# Designing a minibinder against ScpB

The target is ScpB from Acetobacter, a subunit of the bacterial SMC-Scp complex, which organizes chromosomes.

Target sequence: MADILLQTIRLAEALLFRGPGVVPATTLARALGPDVDISAVMQVVAERTSGLGFELVPVGDGWMFRTAADPGEALLTAT

Starting 90-residue binder: DDFDLKEIEFRYLKKDIPVETVLRFIDWLKDLFGAELVSVEDEGDYMVVTLEAKALNAIIVAEFLAGMVEKAGGSDDYTVKVPGGYTINS

Folding the sequences together gives this model.
């Protein structure tokens, strides 16, 4: 946590948001550098992007931003 | 000039995204790209939000705003305009 630079977090956020879908862990590792704890970065990204109408989810060996699909919230907005 | 300020006009349906969510997203754009909120106008079924960003960031800010509508599950009834003829609509 203390070793994660804000610029690393911002780069991860931009890659995930601009990506056409799932961003593989290997793509993230390549962009963020070999010494970065990707799981720790993803936790920070999830916290920082909370409440933006989408959520960070793990998919296979990567991550993506997708529409927030909280079951309770989905039932409330389903009409 | 890359550092010239551009006004970005974002127009979207109120029912597609709560305004509070849009404002939080703009705070995120401020962190990422230095975009600043200029105004929020109520236009009936639509909200019209104006942002300001340096020209070098204006297109990516516009792309992120369009992406917000898509990722929030909104309709294709929105526009994002950047001076110089660049317009995003879905």
């Amino acid at each position: 946590m203390a070793d994660i630079l804000l610029q690393t977090i911002r780069l991860a956020e931009a890659l995930l948001f601009r990506g056409p879908g799932v961003v593989p862990a290997t793509t993230l590792a390549r962009a963020l550098g070999p010494d970065v704890d990707i799981s720790a970065v993803m936790q920070v990204v999830a916290e920082r992007t909370s409440g933006l109408g989408f959520e960070l989810v793990p998919v296979g060996d990567g991550w993506m931003f997708r529409t927030a699909a909280d079951p309770g919230e989905a039932l409330l907005t389903a009409t | 000039d890359d550092f010239d300020l551009k006004e970005i006009e974002f127009r979207y349906l109120k029912k597609d995204i709560p305004v509070e969510t849009v404002l939080r997203f703009i705070d995120w754009l401020k962190d990422l790209f230095g975009a600043e909120l200029v105004s929020v106008e109520d236009e009936g079924d639509y909200m019209v939000v104006t942002l300001e960003a340096k020209a070098l960031n204006a297109i990516i800010v516009a792309e992120f705003l369009a992406g917000m509508v898509e990722k929030a599950g909104g309709s294709d009834d929105y526009t994002v305009k950047v001076p110089g003829g660049y317009t995003i609509n879905s």

The target's site combines helical residues (Arg10, Glu13, Ala14, Phe17, Arg18, Arg48, Thr49), strand residues (Phe54, Phe65, Thr67) and loop residues (Gly19, Gly51, Leu52, Gly53). The binder faces it with two helices.

All structures and binding outcomes here are computed predictions, not measurements. Each mutant carries substitutions in the binder and is compared with the incumbent, the best design so far.

## 1. Positions 31, 63, 71 and 72

This mutant has leucine in place of Asp31, glutamine in place of Glu63, isoleucine in place of Lys71 and arginine in place of Ala72. The predicted result is a large loss of binding relative to the incumbent.

The model cannot place it reliably. Asp31 ordinarily forms salt bridges with target Arg10 and Arg48, and Glu63 with target Arg18. Neutral replacements cannot pair these charges, although the other substitutions may also contribute.

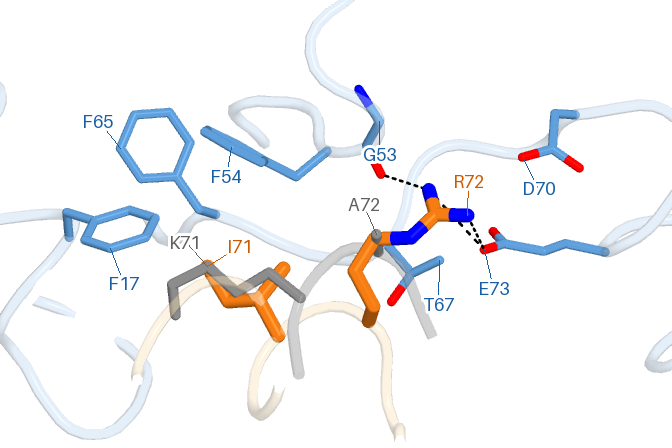
Isoleucine in place of Lys71 and arginine in place of Ala72 near target Phe17, Gly53, Phe54, Phe65 and Thr67, with old side chains gray, new ones orange and target residues blue. These views use one predicted model apiece and draw its polar contacts as dashes; the text goes by what most predictions agree on, which may be fewer bonds.

## 2. Positions 21, 32, 63 and 71

Per the model, glutamate in place of Thr21, phenylalanine in place of Leu32, glutamine in place of Glu63 and arginine in place of Lys71 probably impair target recognition severely.

No dependable complex emerges. In the incumbent, Thr21 rests on target Leu52, Leu32 on target Arg10, and Lys71 on target Phe17, Phe54 and Phe65. Arginine keeps lysine's charge but has a broader tip; its individual effect is unknown.

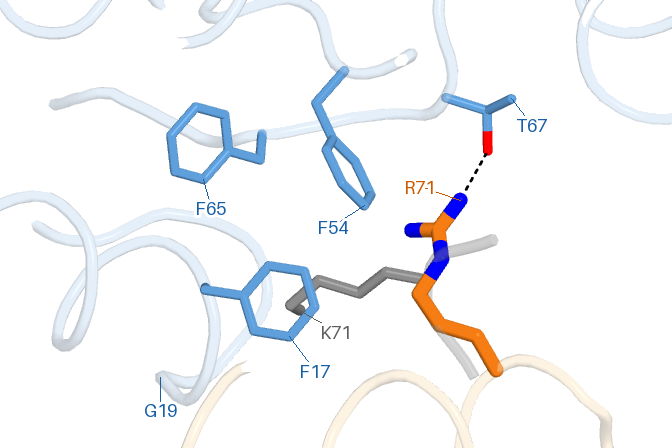
Arginine in place of Lys71 near target Phe17, Phe54, Phe65 and Thr67.

## 3. Positions 24, 28, 71 and 72

With histidine in place of Arg24, threonine in place of Trp28, glycine in place of Lys71 and tyrosine in place of Ala72, the mutant is expected to lose much affinity.

Its placement is uncertain. Trp28, on the first helix, hydrogen-bonds to target Glu13 and lies against target Phe17, Thr49, Leu52 and Phe54. Threonine and glycine both remove considerable packing surface, a plausible cause.

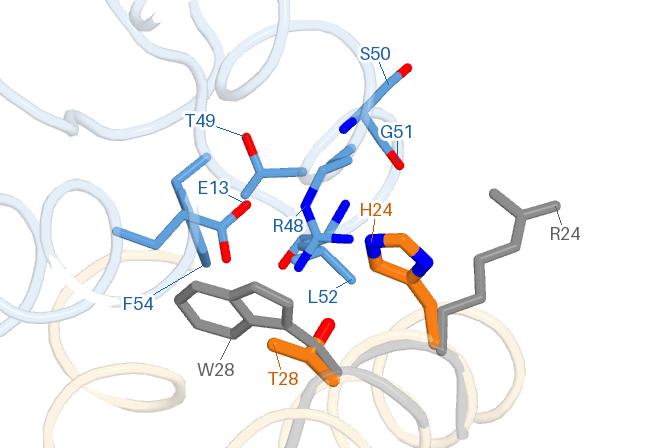
Threonine in place of Trp28 and histidine in place of Arg24, overlaid on the incumbent's pose near target Glu13, Thr49, Gly51, Leu52 and Phe54.

## 4. Positions 24, 64 and 70

Asparagine in place of Arg24, leucine in place of Phe64 and aspartate in place of Glu70 give a steep fall in predicted binding.

The model finds no convincing arrangement. Arg24 and Glu70 only graze the target, whereas Phe64, on the second helix, covers target Ala14, Phe17 and Arg18. The missing ring is a natural suspect, but is not tested alone here.

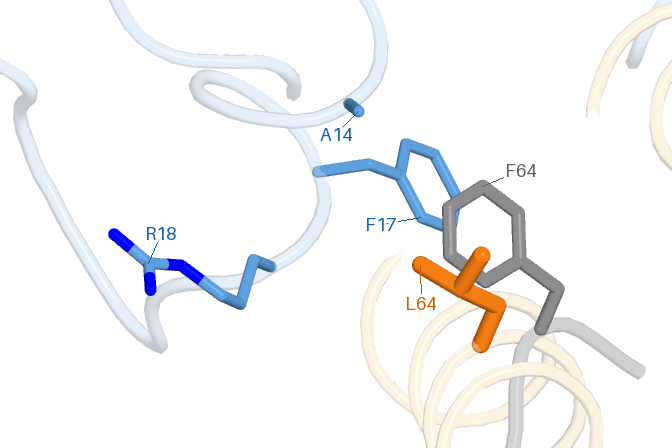
Leucine in place of Phe64 beside target Ala14, Phe17 and Arg18.

## 5. Positions 25, 64 and 71

According to the model, leucine in place of Phe25, valine in place of Phe64 and glycine in place of Lys71 probably weaken recognition greatly.

All three original side chains meet target Phe17, and Phe25 also contacts target Leu52 and Phe54. Shrinking them together presumably leaves this nonpolar patch poorly covered, and the binding mode is unresolved.

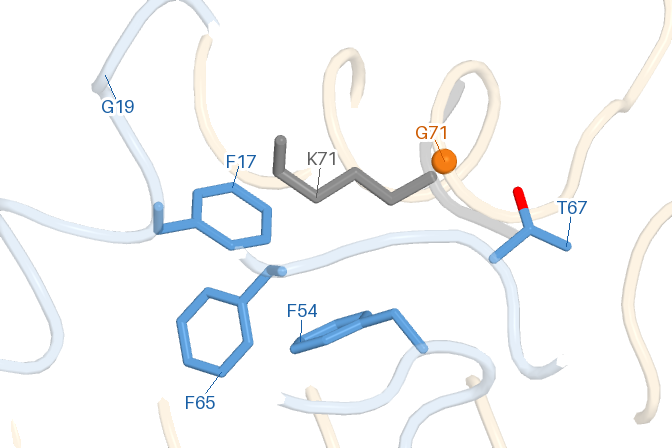
Glycine in place of Lys71, superimposed on the incumbent's pose near target Phe17, Phe54, Phe65 and Thr67.

## 6. Position 67

The mutant with phenylalanine in place of Gly67 is predicted to lose affinity.

Glycine, on the second helix, scarcely reaches target Phe17, while the new ring packs against target Phe17 and Arg18. Added contact is therefore not enough. The ring may crowd a place where the helix needs to approach closely.

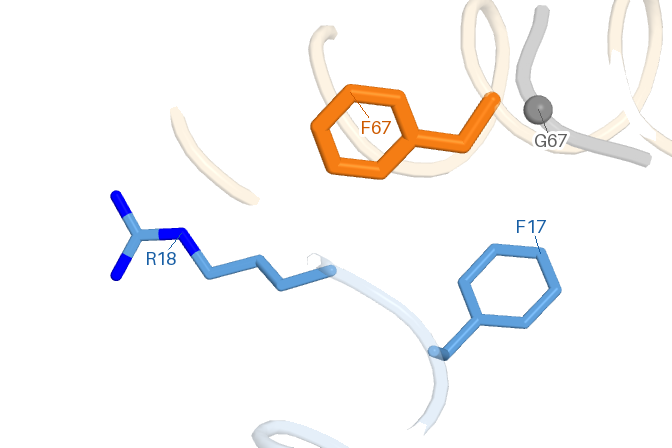
Phenylalanine in place of Gly67 beside target Phe17 and Arg18.

## 7. Position 28

Binding is modelled with asparagine in place of Trp28, and the result is a large loss against the incumbent.

This substitution alone leaves the complex without a reliable pose. Asparagine can donate a hydrogen bond, but, like threonine, it is probably too small to span the target surface from Glu13 to Leu52 and Phe54.

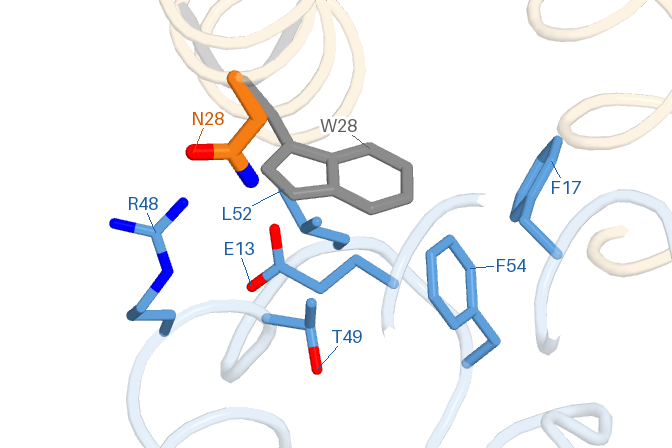
Asparagine in place of Trp28, laid onto the incumbent's pose near target Glu13, Phe17, Thr49, Leu52 and Phe54.

## 8. Positions 63, 64 and 71

Methionine in place of both Glu63 and Phe64, with aspartate in place of Lys71, probably impairs recognition sharply in the model.

No trustworthy pose results. The second helix gives up its charge partner for target Arg18 and an aromatic ring, and gains a short acid where lysine's long hydrocarbon stem lay against the target's phenylalanines. Any of these could hurt.

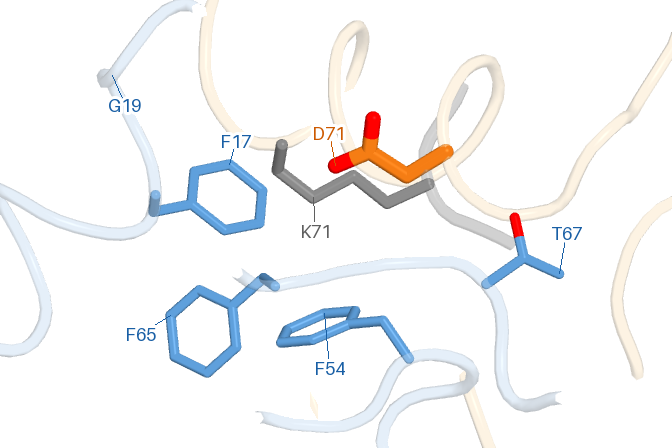
Aspartate in place of Lys71, overlaid on the incumbent's pose near target Phe17, Phe54, Phe65 and Thr67.

## 9. Position 68

The mutant with phenylalanine in place of Met68 is expected to gain affinity, and becomes the incumbent.

Methionine, on the second helix, just brushes target Phe17; phenylalanine extends that light contact to target Leu52 and Phe54. A rigid ring may fit this nonpolar patch better or brace neighboring binder side chains.

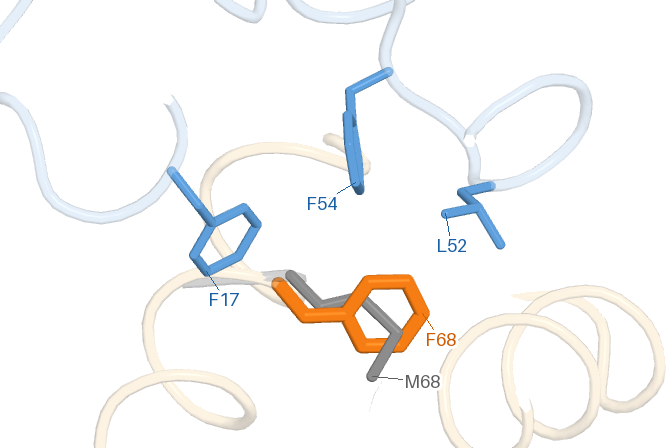
Phenylalanine in place of Met68 near target Phe17, Leu52 and Phe54.

## 10. Positions 1, 4, 22 and 51

This mutant has serine in place of Asp1, glutamate in place of Asp4, threonine in place of Val22 and valine in place of Leu51. The result is a predicted gain in binding, and all four are carried forward.

These positions lie in the binder's opening loop, first helix and third strand. None touches the target consistently before or after, so contacts do not explain the gain.

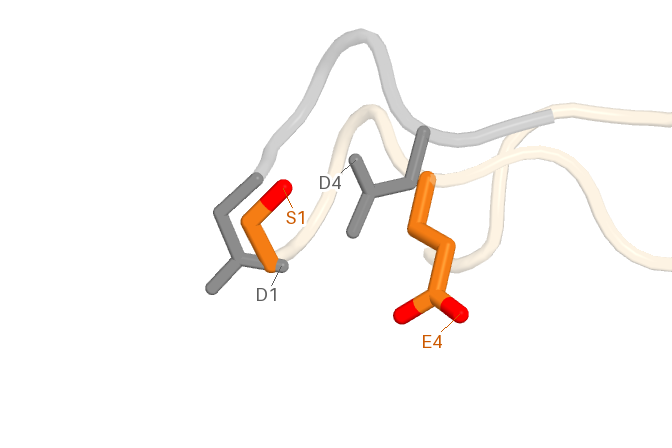
Serine in place of Asp1 and glutamate in place of Asp4, with no target residue near enough to show.

## 11. Position 25

Per the model, valine in place of Phe25 probably damages recognition severely.

The incumbent's ring lies against target Phe17 and Phe54, whereas valine packs only on target Leu52. The binder's Lys71 also loses contact with target Phe65, suggesting that a smaller side chain on the first helix unsettles the second as well.

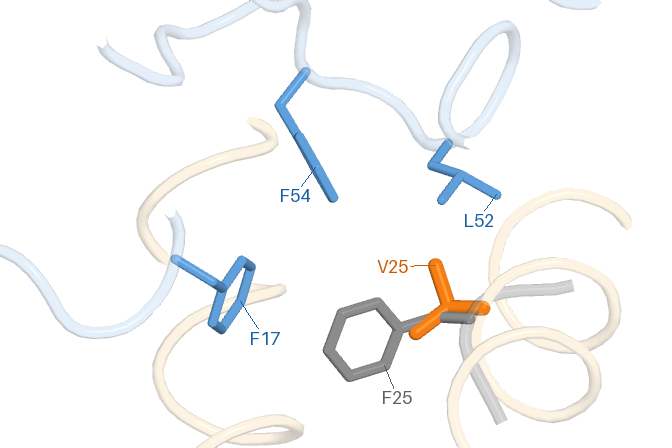
Valine in place of Phe25 beside target Phe17, Leu52 and Phe54.

## 12. Position 64

With isoleucine in place of Phe64, the mutant is predicted to lose much of its affinity.

The incumbent's ring sits on target Ala14 and Phe17; with isoleucine, the model cannot settle on a pose. Hydrophobicity alone seems insufficient. A need for a broad, flat ring also fits the earlier mutants containing leucine, valine or methionine here.

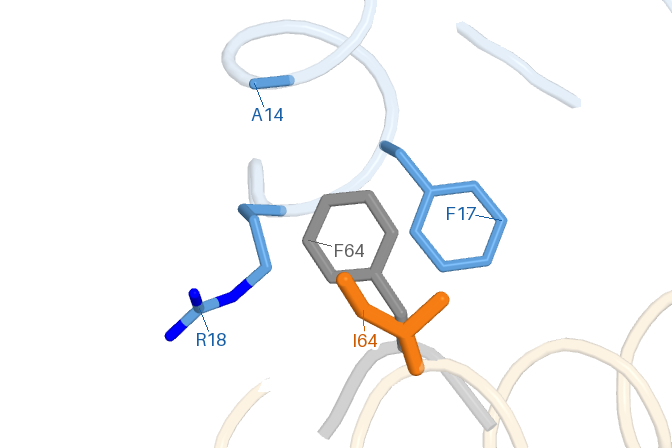
Isoleucine in place of Phe64 beside target Ala14, Phe17 and Arg18.

## 13. Positions 21, 24, 32 and 68

Binding is computed with isoleucine in place of Thr21, serine in place of Arg24, glutamine in place of Leu32 and methionine in place of Phe68, and the result is a heavy loss.

The docking is uncertain. The mutant undoes the favorable substitution at 68, alters the contact with target Leu52 and puts a polar group where leucine met target Arg10. These effects cannot be separated.

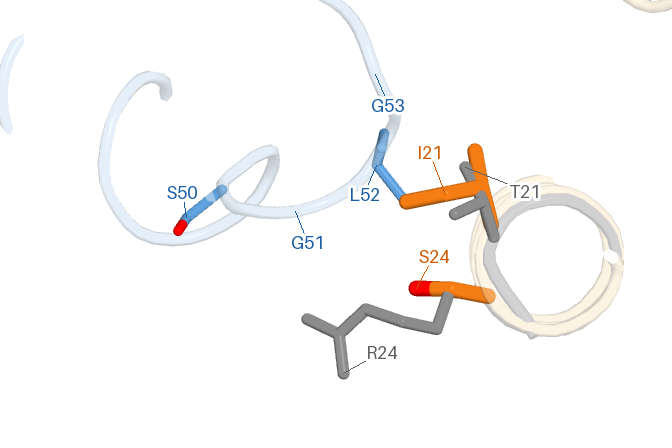
Isoleucine in place of Thr21 and serine in place of Arg24, superimposed on the incumbent's pose near target Gly51, Leu52 and Gly53.

## 14. Positions 24, 31, 32 and 68

In the model, leucine in place of Arg24, proline in place of Asp31, tyrosine in place of Leu32 and valine in place of Phe68 probably impair recognition greatly.

No credible complex forms. Proline cannot pair with target Arg10 and Arg48 and may distort the first helix, while valine removes the ring at 68. No single substitution can be blamed.

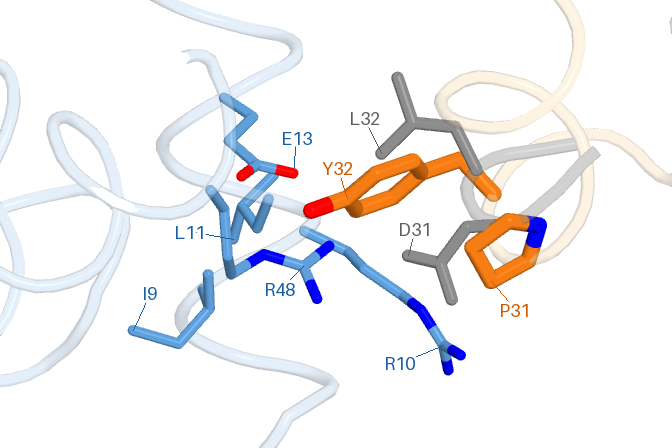
Tyrosine in place of Leu32 and proline in place of Asp31, laid onto the incumbent's pose near target Arg10, Glu13 and Arg48.

## 15. Positions 38, 49 and 70

The mutant with isoleucine in place of Val38, leucine in place of Val49 and lysine in place of Glu70 is expected to gain affinity, and takes over as incumbent.

The two strand positions make no steady target contact, and residue 70 merely skims target Thr67 with either charge. Better internal packing or charge balance is possible, but the contacts offer no explanation.

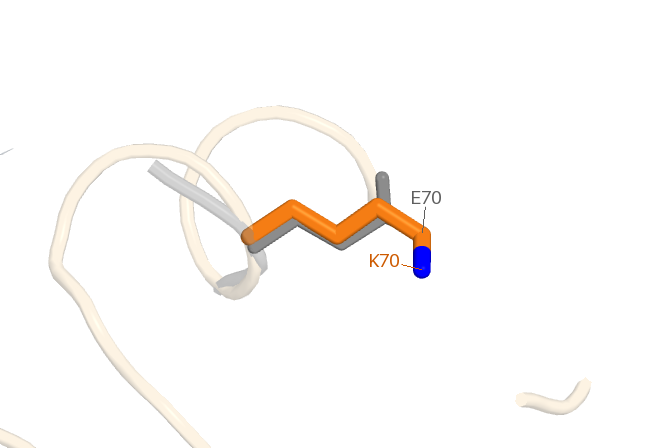
Lysine in place of Glu70, with no target residue close enough to be drawn.

## 16. Position 24

Binding is modelled with lysine in place of Arg24, and the result is near parity with the incumbent, which is retained.

In this incumbent, arginine hydrogen-bonds to the backbone of target Gly51. Lysine only brushes target Gly51 and Leu52, so that bond appears dispensable, at least when a long, positive side chain remains.

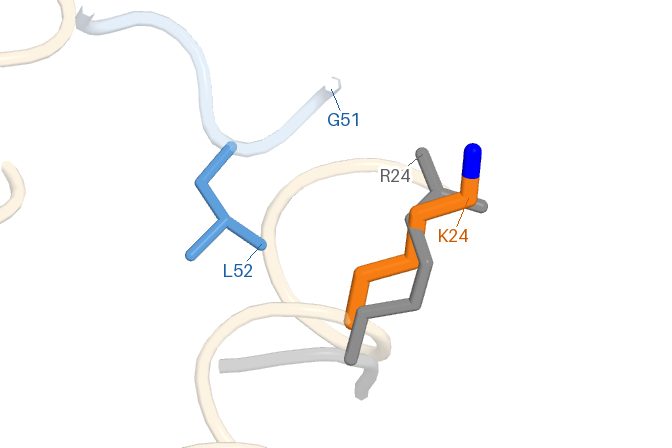
Lysine in place of Arg24 beside target Gly51 and Leu52.

## 17. Position 3

Per the model, asparagine in place of Phe3 probably leaves recognition intact, and the incumbent stays.

Neither side chain makes lasting contact with the target from this loop, which presumably explains why the ring can be spared.

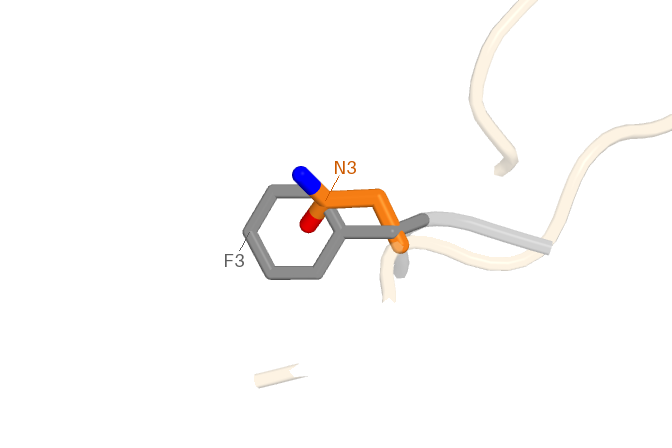
Asparagine in place of Phe3, with no target residue within drawing distance.

## What the predictions favor

The best design is mutant 15, which also inherits the substitutions of mutants 9 and 10. It has a confidently modelled interface and far better predicted binding than the start.

Its sequence: SDFELKEIEFRYLKKDIPVETTLRFIDWLKDLFGAELISVEDEGDYMVLTVEAKALNAIIVAEFLAGFVKKAGGSDDYTVKVPGGYTINS

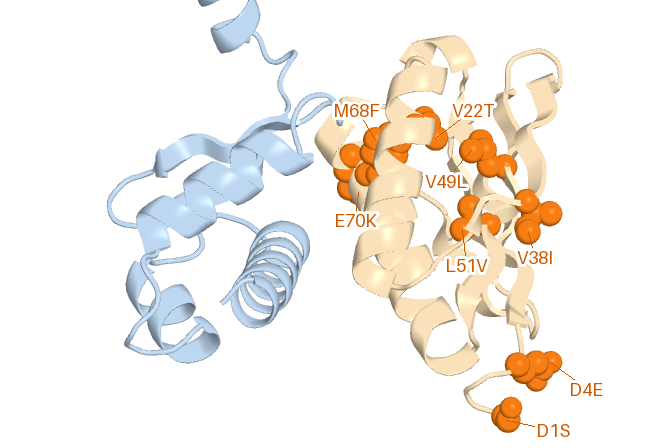
The final complex, with the target pale blue, the binder pale orange and side chains that differ from the start as orange spheres.

Above all, the predictions favor aromatic coverage of the target's Phe17 and its neighbors Ala14, Leu52 and Phe54. The binder's Phe25, Trp28 and Phe64 carry this interface, with Trp28 also hydrogen-bonding to target Glu13. Phenylalanine is preferred to methionine at binder position 68.

Around this core, the best design keeps acids at 31 and 63 facing the target's arginines, Thr21 against target Leu52, and Leu32 against target Arg10. Its Lys71 lies along the target's phenylalanines, with a backbone hydrogen bond to target Thr67. These positions change only in combinations, so their individual importance is less certain. Binder position 24 accepts arginine or lysine, and positions away from the interface can help in ways the contacts do not reveal.

The predictions argue against smaller, nonaromatic side chains at binder positions 25, 28 and 64, against a bulky ring at 67, and against replacing several contacting residues at once.